Biochemist: The target is a KilA-N DNA-binding domain-containing protein from Gammaproteobacteria: MASVDPIPFAGEQTLSLRQIDELNGLAKGSSFRLFKTCEEELVEGRDFYWLNAELHAGFIDQLKREGRIYATTRNLVLLTRSGYEQIRIRSRS

The starting binder is this nanobody, numbered sequentially along its chain: QVQLQESGGGLVQPGGSLRLSCAASGFTVGSYAMNWVRQAPGEGREWVSSITPGTDGTYYADSVKGRFTIARDNVKNTLYLLMDSLKSDDTAVYYCARRNRRSYTNEFATVSWGQGTQVTVSS

Predicted structure:
């Protein structure tokens, strides 16, 4: 049962796109669609981390067991504070 | 055509150090996200470290942060993992892996794997 508990990753506190939707009262998938439209403007390793299911299976499985992401999650995008701010800026257009 | 060949593994005492190398051919290591992943006997694969394209970032699993350093040499087209303060829990086969395309919303993105190099930390 998560309230909004950030996901620690790579020494940073991050949020999944689902968590951002929940935090901001948005419809399911809103932040994913926004990320998809602007991903080329974001910088991996600064604005977000992308956890490929083949590379990060153990960590993803742990998050599923903790109930912090969907059980069906394969690849996981985690936004840093910088990435969250960039997404928020673009949501005003 | 993409080939990844790891080397530098071996037997080491606890507290020791090793440098793993991953010689790449068929692509430029600086142009792709590159990764180290390990697999201990009887365990699933565990992501260890990544380096992003260009010079932007390195990041590490909590279990190795502060002890391991990922680096690349674009002249030799080689990825490295510098391992310090080794512990018995670090015993595993270490794989070099390339994320084949940047596709953050494509669930079928693939990874190219090397053959692995054994690291054994005797206690």
């Amino acid at each position: 049962m998560a309230s909004v508990d950030p996901i620690p990753f790579a020494g940073e506190q991050t949020l999944s796109l689902r968590q951002i939707d929940e935090l901001n009262g948005l419809a399911k998938g809103s932040s994913f669609r926004l990320f998809k439209t602007c991903e080329e403007e974001l910088v991996e390793g600064r604005d977000f981390y992308w956890l490929n299911a083949e590379l990060h299976a153990g960590f993803i499985d742990q998050l599923k067991r903790e109930g912090r992401i969907y059980a069906t999650t394969r690849n996981l995008v985690l936004l840093t504070r910088s990435g969250y701010e960039q997404i928020r800026i673009r949501s005003r257009s | 055509q993409v080939q990844l060949q790891e080397s530098g593994g071996g037997l080491v005492q606890p507290g020791g150090s090793l440098r793993l190398s991953c010689a790449a051919s068929g692509f430029t290591v600086g142009s792709y996200a590159m990764n180290w992943v390990r697999q201990a006997p009887g365990e699933g694969r565990e992501w260890v470290s990544s380096i992003t394209p260009g010079t932007d970032g390195t990041y590490y699993a909590d279990s190795v942060k502060g002890r391991f350093t990922i680096a690349r040499d674009n002249v030799k087209n080689t990825l490295y993992l510098l391992m310090d303060s080794l512990k018995s829990d670090d015993t595993a086969v270490y794989y070099c892996a390339r994320r084949n395309r940047r596709s953050y919303t494509n669930e079928f993105a693939t990874v190219s794997w090397g053959q692995g190099t054994q690291v054994t930390v005797s206690s």

All structures and binding effects here are computed predictions, not laboratory measurements.

What does D56L in the binder's CDR2 do?

Structural biologist: Predicted affinity holds about level. The aspartate only grazes target V43 and E44, and leucine finds no lasting contact. The starting design remains the running best.

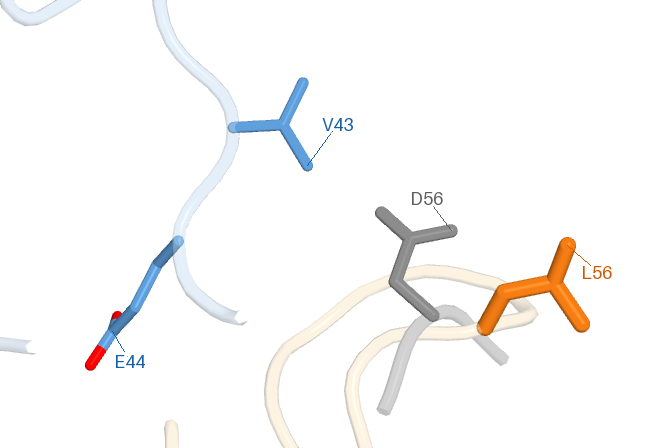
D56L, with the old side chain gray, the new one orange, and target V43 and E44 blue. These views use one predicted model apiece and draw its polar contacts as dashes; the description keeps to bonds found in a majority of the models.

Biochemist: And Y59R, also in CDR2?

Structural biologist: It ranks far lower. The tyrosine lies against target F9, A10 and Y49, a largely nonpolar patch that probably suits a ring better than a charge. The variant has no reliable pose, so arginine's contacts are unknown.

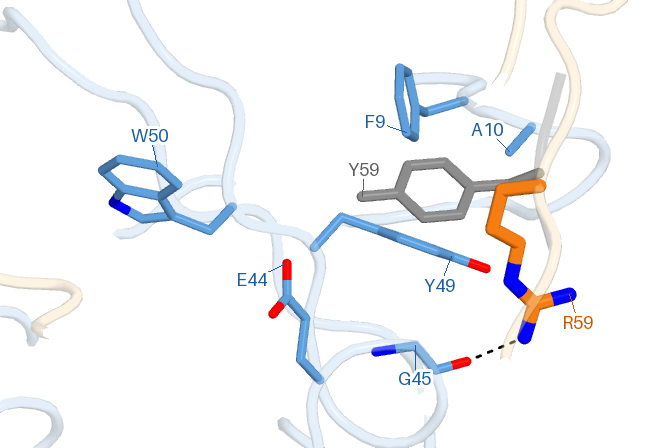
Y59R beside target F9, A10 and Y49.

Biochemist: What about A97W/A109G in CDR3?

Structural biologist: Predicted affinity falls. Tryptophan reaches target N52 and L55, where alanine only brushed L55, but glycine gives up the contact with target W50. Binder N35 and V111 also lose target L55, and V111 loses target E54. Crowding by the large ring, the missing methyl group or both could be responsible.

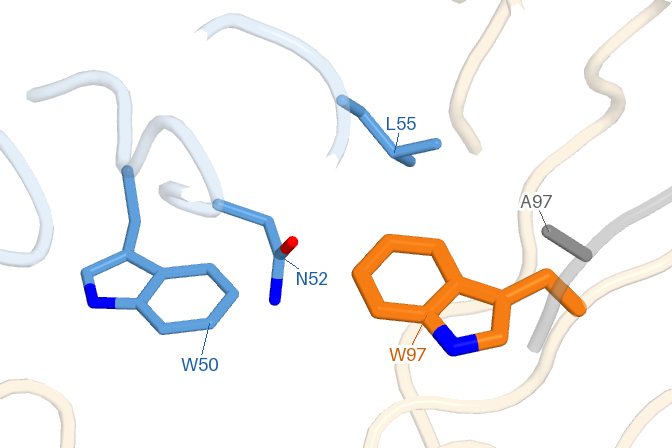
A97W with target W50, N52 and L55.

Biochemist: How does N35L in CDR1 fare?

Structural biologist: It ranks lower. The asparagine rests on target L55, so leucine might seem a natural partner, but the complex cannot be placed confidently and contacts offer no explanation.

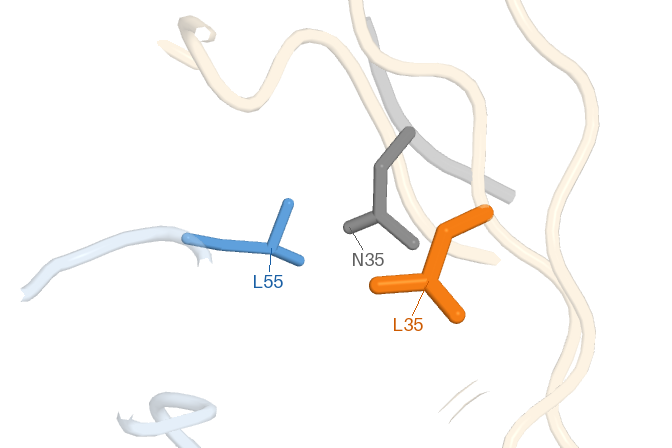
N35L next to target L55.

Biochemist: What happens with E107P?

Structural biologist: Predicted affinity falls sharply. The glutamate hardly meets target R74 and N75, and the variant has no dependable pose. Proline restricts the backbone and removes its amide hydrogen, so it may disturb the shape of CDR3.

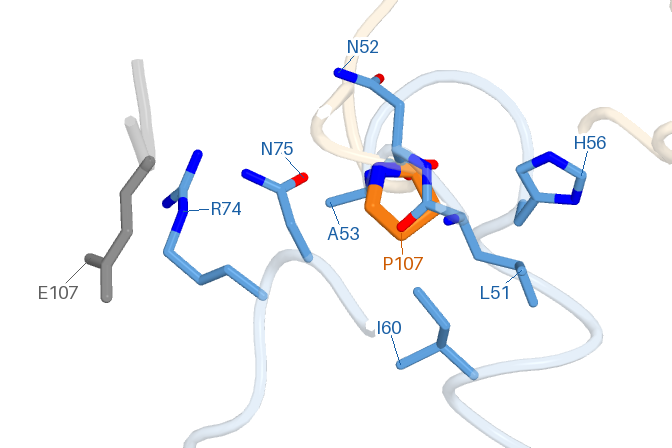
E107P laid onto the earlier design's pose, near target N52, R74 and N75.

Biochemist: And T105D/N106D?

Structural biologist: Predicted affinity rises, making this the running best. Binder position 105 trades packing against target F32 and K36 for a salt bridge to K36. Position 106, formerly just brushing target N75, now rests against target R74, and binder A109 gains a backbone hydrogen bond to target N52. Acids plausibly suit these basic neighbours, though neither mutation can be credited alone.

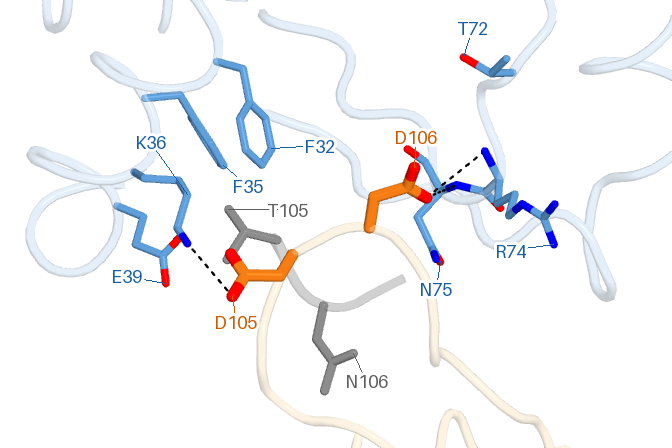
T105D/N106D among target F32, K36, R74 and N75.

Biochemist: With those aspartates kept, what does Y59L/R101L do?

Structural biologist: The rank barely moves. Leucine at 59 keeps target Y49 but loses F9 and A10, while either residue at 101 only skims target W50. A smaller hydrophobic side chain at 59 seems tolerable, at least in this pair.

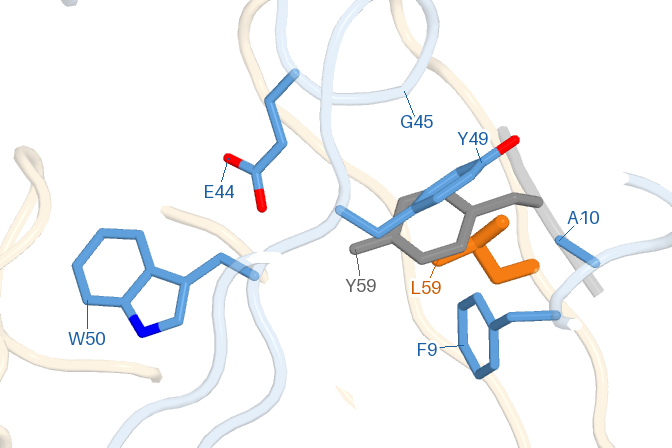
Y59L with target F9, A10 and Y49.

Biochemist: How about N35G/Y104M?

Structural biologist: That variant ranks far lower. Glycine loses the contact with target L55, and methionine lies against target F35, W50 and V77 instead of the tyrosine's partner, E39. Glycine might loosen the binder's fold, but the effects of the two mutations cannot be separated here.

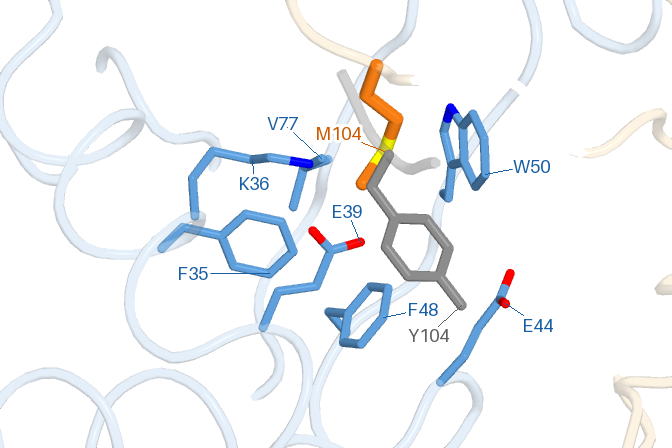
Y104M among target F35, E39, W50 and V77.

Biochemist: And N35L/D106G?

Structural biologist: Predicted affinity falls a long way. The old residues touch target L55 and R74, respectively, and no trustworthy pose emerges for the new ones. N35L is already unfavorable alone, so the glycine's share is unclear.

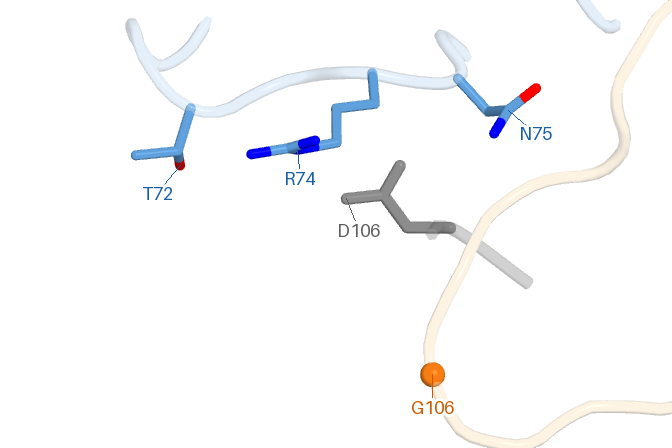
D106G laid onto the earlier design's pose, with target T72, R74 and N75.

Biochemist: What does T52I do in CDR2?

Structural biologist: It ranks about the same and is set aside. Threonine and isoleucine both lean on target E44, suggesting that the hydroxyl adds little.

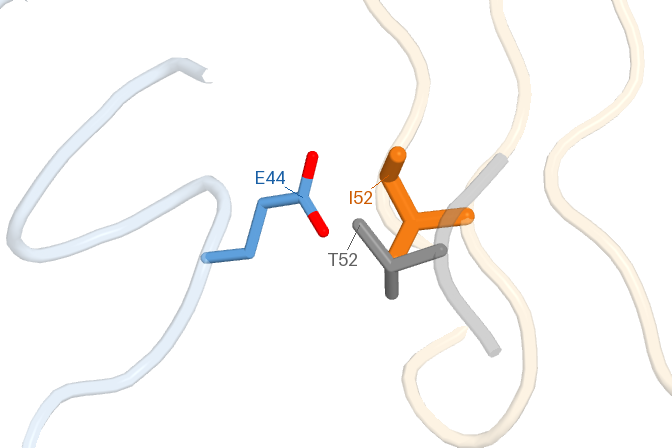
T52I beside target E44.

Biochemist: What about N35F/R99K?

Structural biologist: Predicted affinity is essentially unchanged. Phenylalanine keeps target L55 and adds W50, while lysine stays on W50 but lacks arginine's salt bridge to target E44. Binder Y59 gains a hydrogen bond to that glutamate and loses target A10. Gains and losses may cancel, and bulk alone seems not to explain the N35L result.

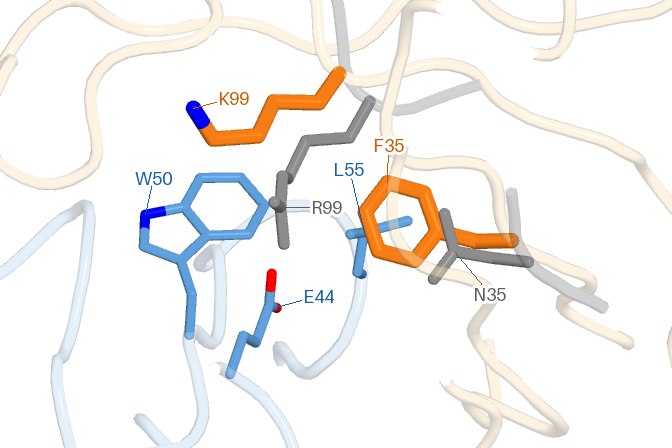
N35F/R99K with target E44, W50 and L55.

Biochemist: How does T52Q/Y59R compare?

Structural biologist: It ranks lower. Glutamine touches target E44 as threonine does. Arginine hydrogen-bonds to target Y49 and the backbone of G45 and still lies against Y49, but leaves F9 and A10. Since leucine gives up those same contacts without an evident penalty, I suspect the cost lies in partly burying a charge.

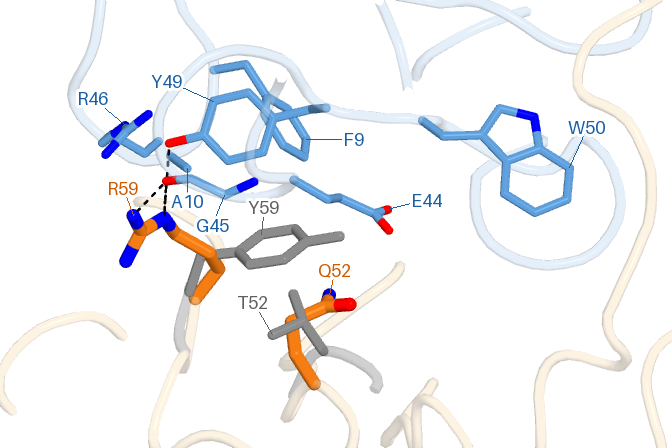
T52Q/Y59R near target F9, A10, E44, G45 and Y49.

Biochemist: And G57I?

Structural biologist: This variant ranks higher and becomes the running best. Glycine has no stable contact, whereas isoleucine covers target G45, whose lack of a side chain probably leaves room for a close fit. Elsewhere, binder Y104 picks up target V77, and binder A109 loses its backbone hydrogen bond to target N52.

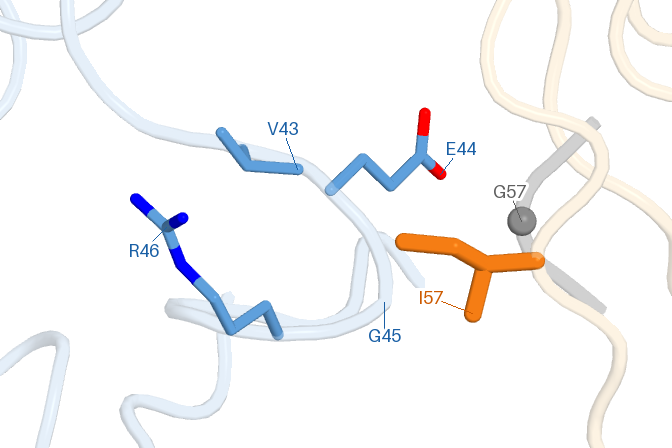
G57I with target V43, E44, G45 and R46.

Biochemist: On that background, what does D106Y/F108L do?

Structural biologist: Predicted affinity stays about where it is. The aspartate here only grazes target R74 and N75. Tyrosine spreads over target F32, F35, W50, N75 and V77, hydrogen-bonding to E39 and, through its backbone, N75. Leucine loses phenylalanine's faint touch on target R74. Binder Y104 gains a backbone hydrogen bond to target K36 but leaves F35 and V77, so the new ring may partly be taking over surface already covered.

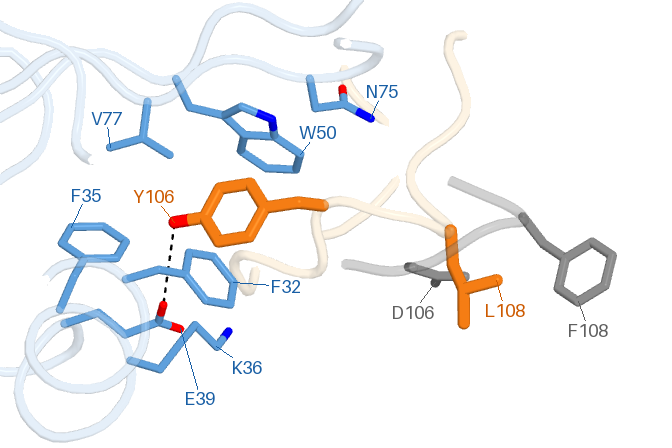
D106Y/F108L, with the old binder laid onto the new pose, near target F32, F35, E39, W50 and N75.

Biochemist: What about T52I/R99L?

Structural biologist: Predicted affinity rises, and both mutations join the running best. Position 52 still meets target E44. Leucine at 99 keeps target W50 and adds N52, giving up the salt bridge to E44. Binder R101 now supplies that bridge, and binder Y104 shifts from target F35 and V77 to touch and hydrogen-bond with E44. As T52I alone is neutral on an earlier background, R99L is the likelier cause, perhaps by freeing the glutamate for other partners.

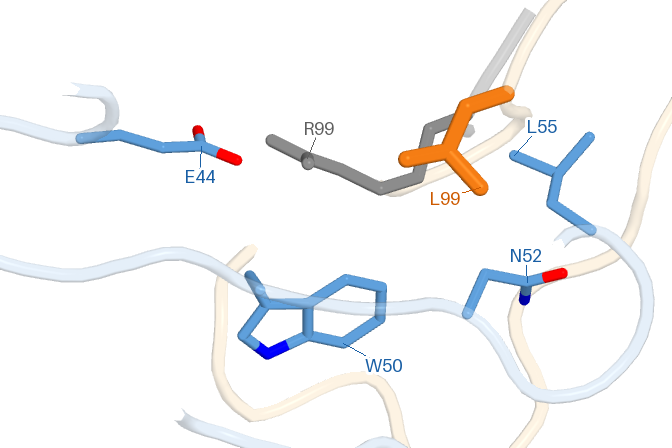
R99L among target E44, W50, N52 and L55.

Biochemist: How does R101V/D105G fare?

Structural biologist: It ranks lower. Valine loses arginine's salt bridge to target E44 and its packing against W50. Glycine loses the bridge to target K36, only skimming K36 and W50. Removing the aspartate may ease repulsion from target E39, but apparently not enough to offset these losses.

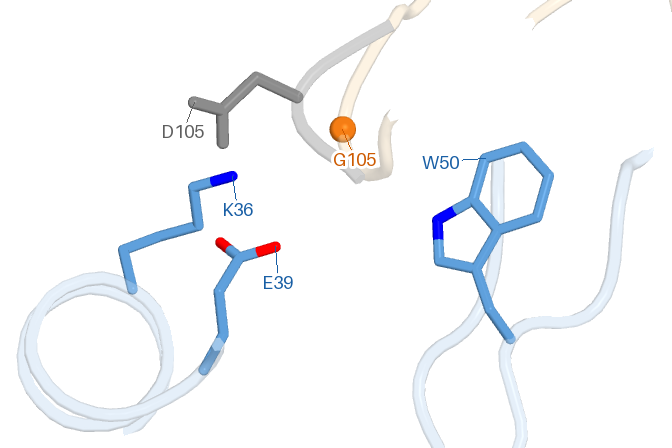
D105G with target K36, E39 and W50.

Biochemist: And L99H?

Structural biologist: Predicted affinity falls. Histidine keeps leucine's contacts with target W50 and N52 and even hydrogen-bonds to N52. However, binder Y104 and D106 lose their backbone hydrogen bonds to target W50 and N75, respectively, so the local gain may come at the expense of the loop's fit.

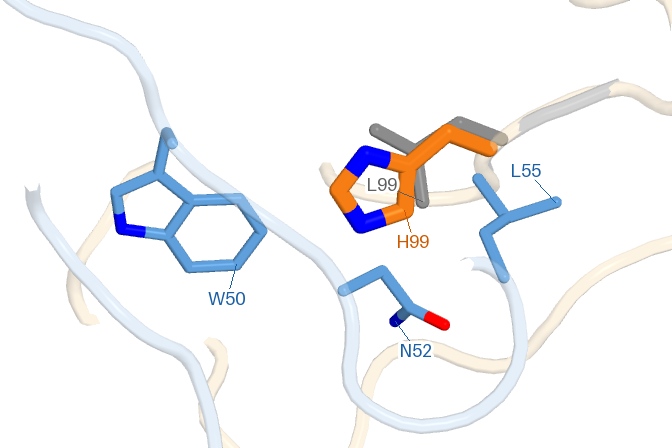
L99H beside target W50, N52 and L55.

Biochemist: What happens with Y104M/D106Q?

Structural biologist: The rank is much the same. Methionine retains target E39, F48 and W50, loses E44, and makes its backbone hydrogen bond to K36 instead of W50. Glutamine loses the aspartate's backbone bond to target N75. Nonpolar packing may be enough at 104, which casts suspicion on N35G in the earlier pair, although the background differs.

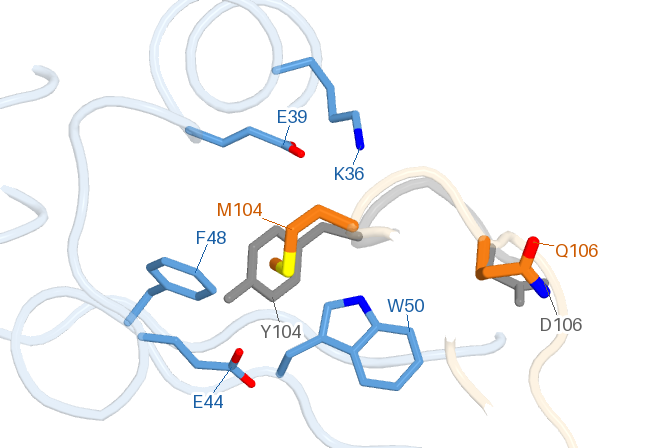
Y104M/D106Q with target K36, E39, E44, F48 and W50.

Biochemist: And E107D/F108D?

Structural biologist: Predicted affinity shows no real change, so the running best stands. Position 107 swaps a backbone hydrogen bond to target N75 for contact with R74, and position 108 turns packing against R74 into a salt bridge. Binder A109 loses its backbone bond to target N52, which the running best has regained. The new charge pair may merely repay those losses.

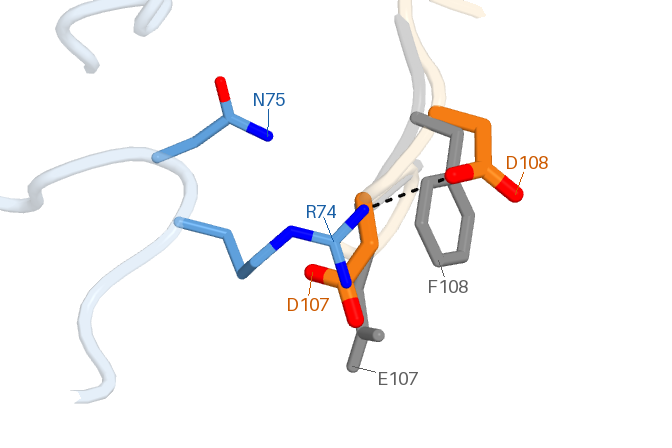
E107D/F108D near target R74 and N75.

Biochemist: Which design is best overall?

Structural biologist: The one carrying T52I/G57I/R99L/T105D/N106D. It ranks far higher than the start, with a confidently predicted interface: QVQLQESGGGLVQPGGSLRLSCAASGFTVGSYAMNWVRQAPGEGREWVSSIIPGTDITYYADSVKGRFTIARDNVKNTLYLLMDSLKSDDTAVYYCARLNRRSYDDEFATVSWGQGTQVTVSS

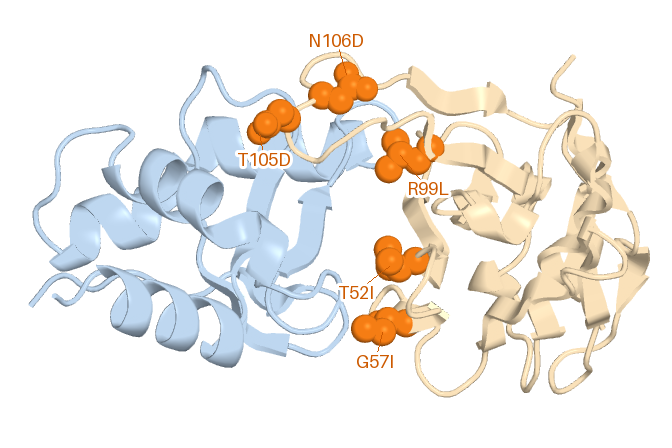
The final complex, with the target pale blue, the binder pale orange and side chains that differ from the start as orange spheres.

Biochemist: So what does this target want from a binder?

Structural biologist: The predictions favor hydrophobic packing combined with well-placed charges. Binder L99 covers target W50 and N52, binder I57 covers target G45, and binder Y59 lies on target F9, A10, G45 and Y49. Binder Y104 spans target E39, E44, F48 and W50. Leucine at 59 and methionine at 104 can be tolerated in some combinations.

For charges, they favor arginine at binder 101 facing target E44 once 99 is leucine, and the aspartate pair at 105 and 106 near target K36 and N75. The framework takes part too, though no variant tests it: binder W47 meets target F9 and H56, and binder W113 meets target E54 and L55.

In the binder, the predictions argue against arginine at 59, histidine at 99, proline at 107, leucine and possibly glycine at 35, the A97W/A109G pair, and stripping the charges from 101 and 105 together. They tend to favor a new contact only when the rest of the interface gives up little for it.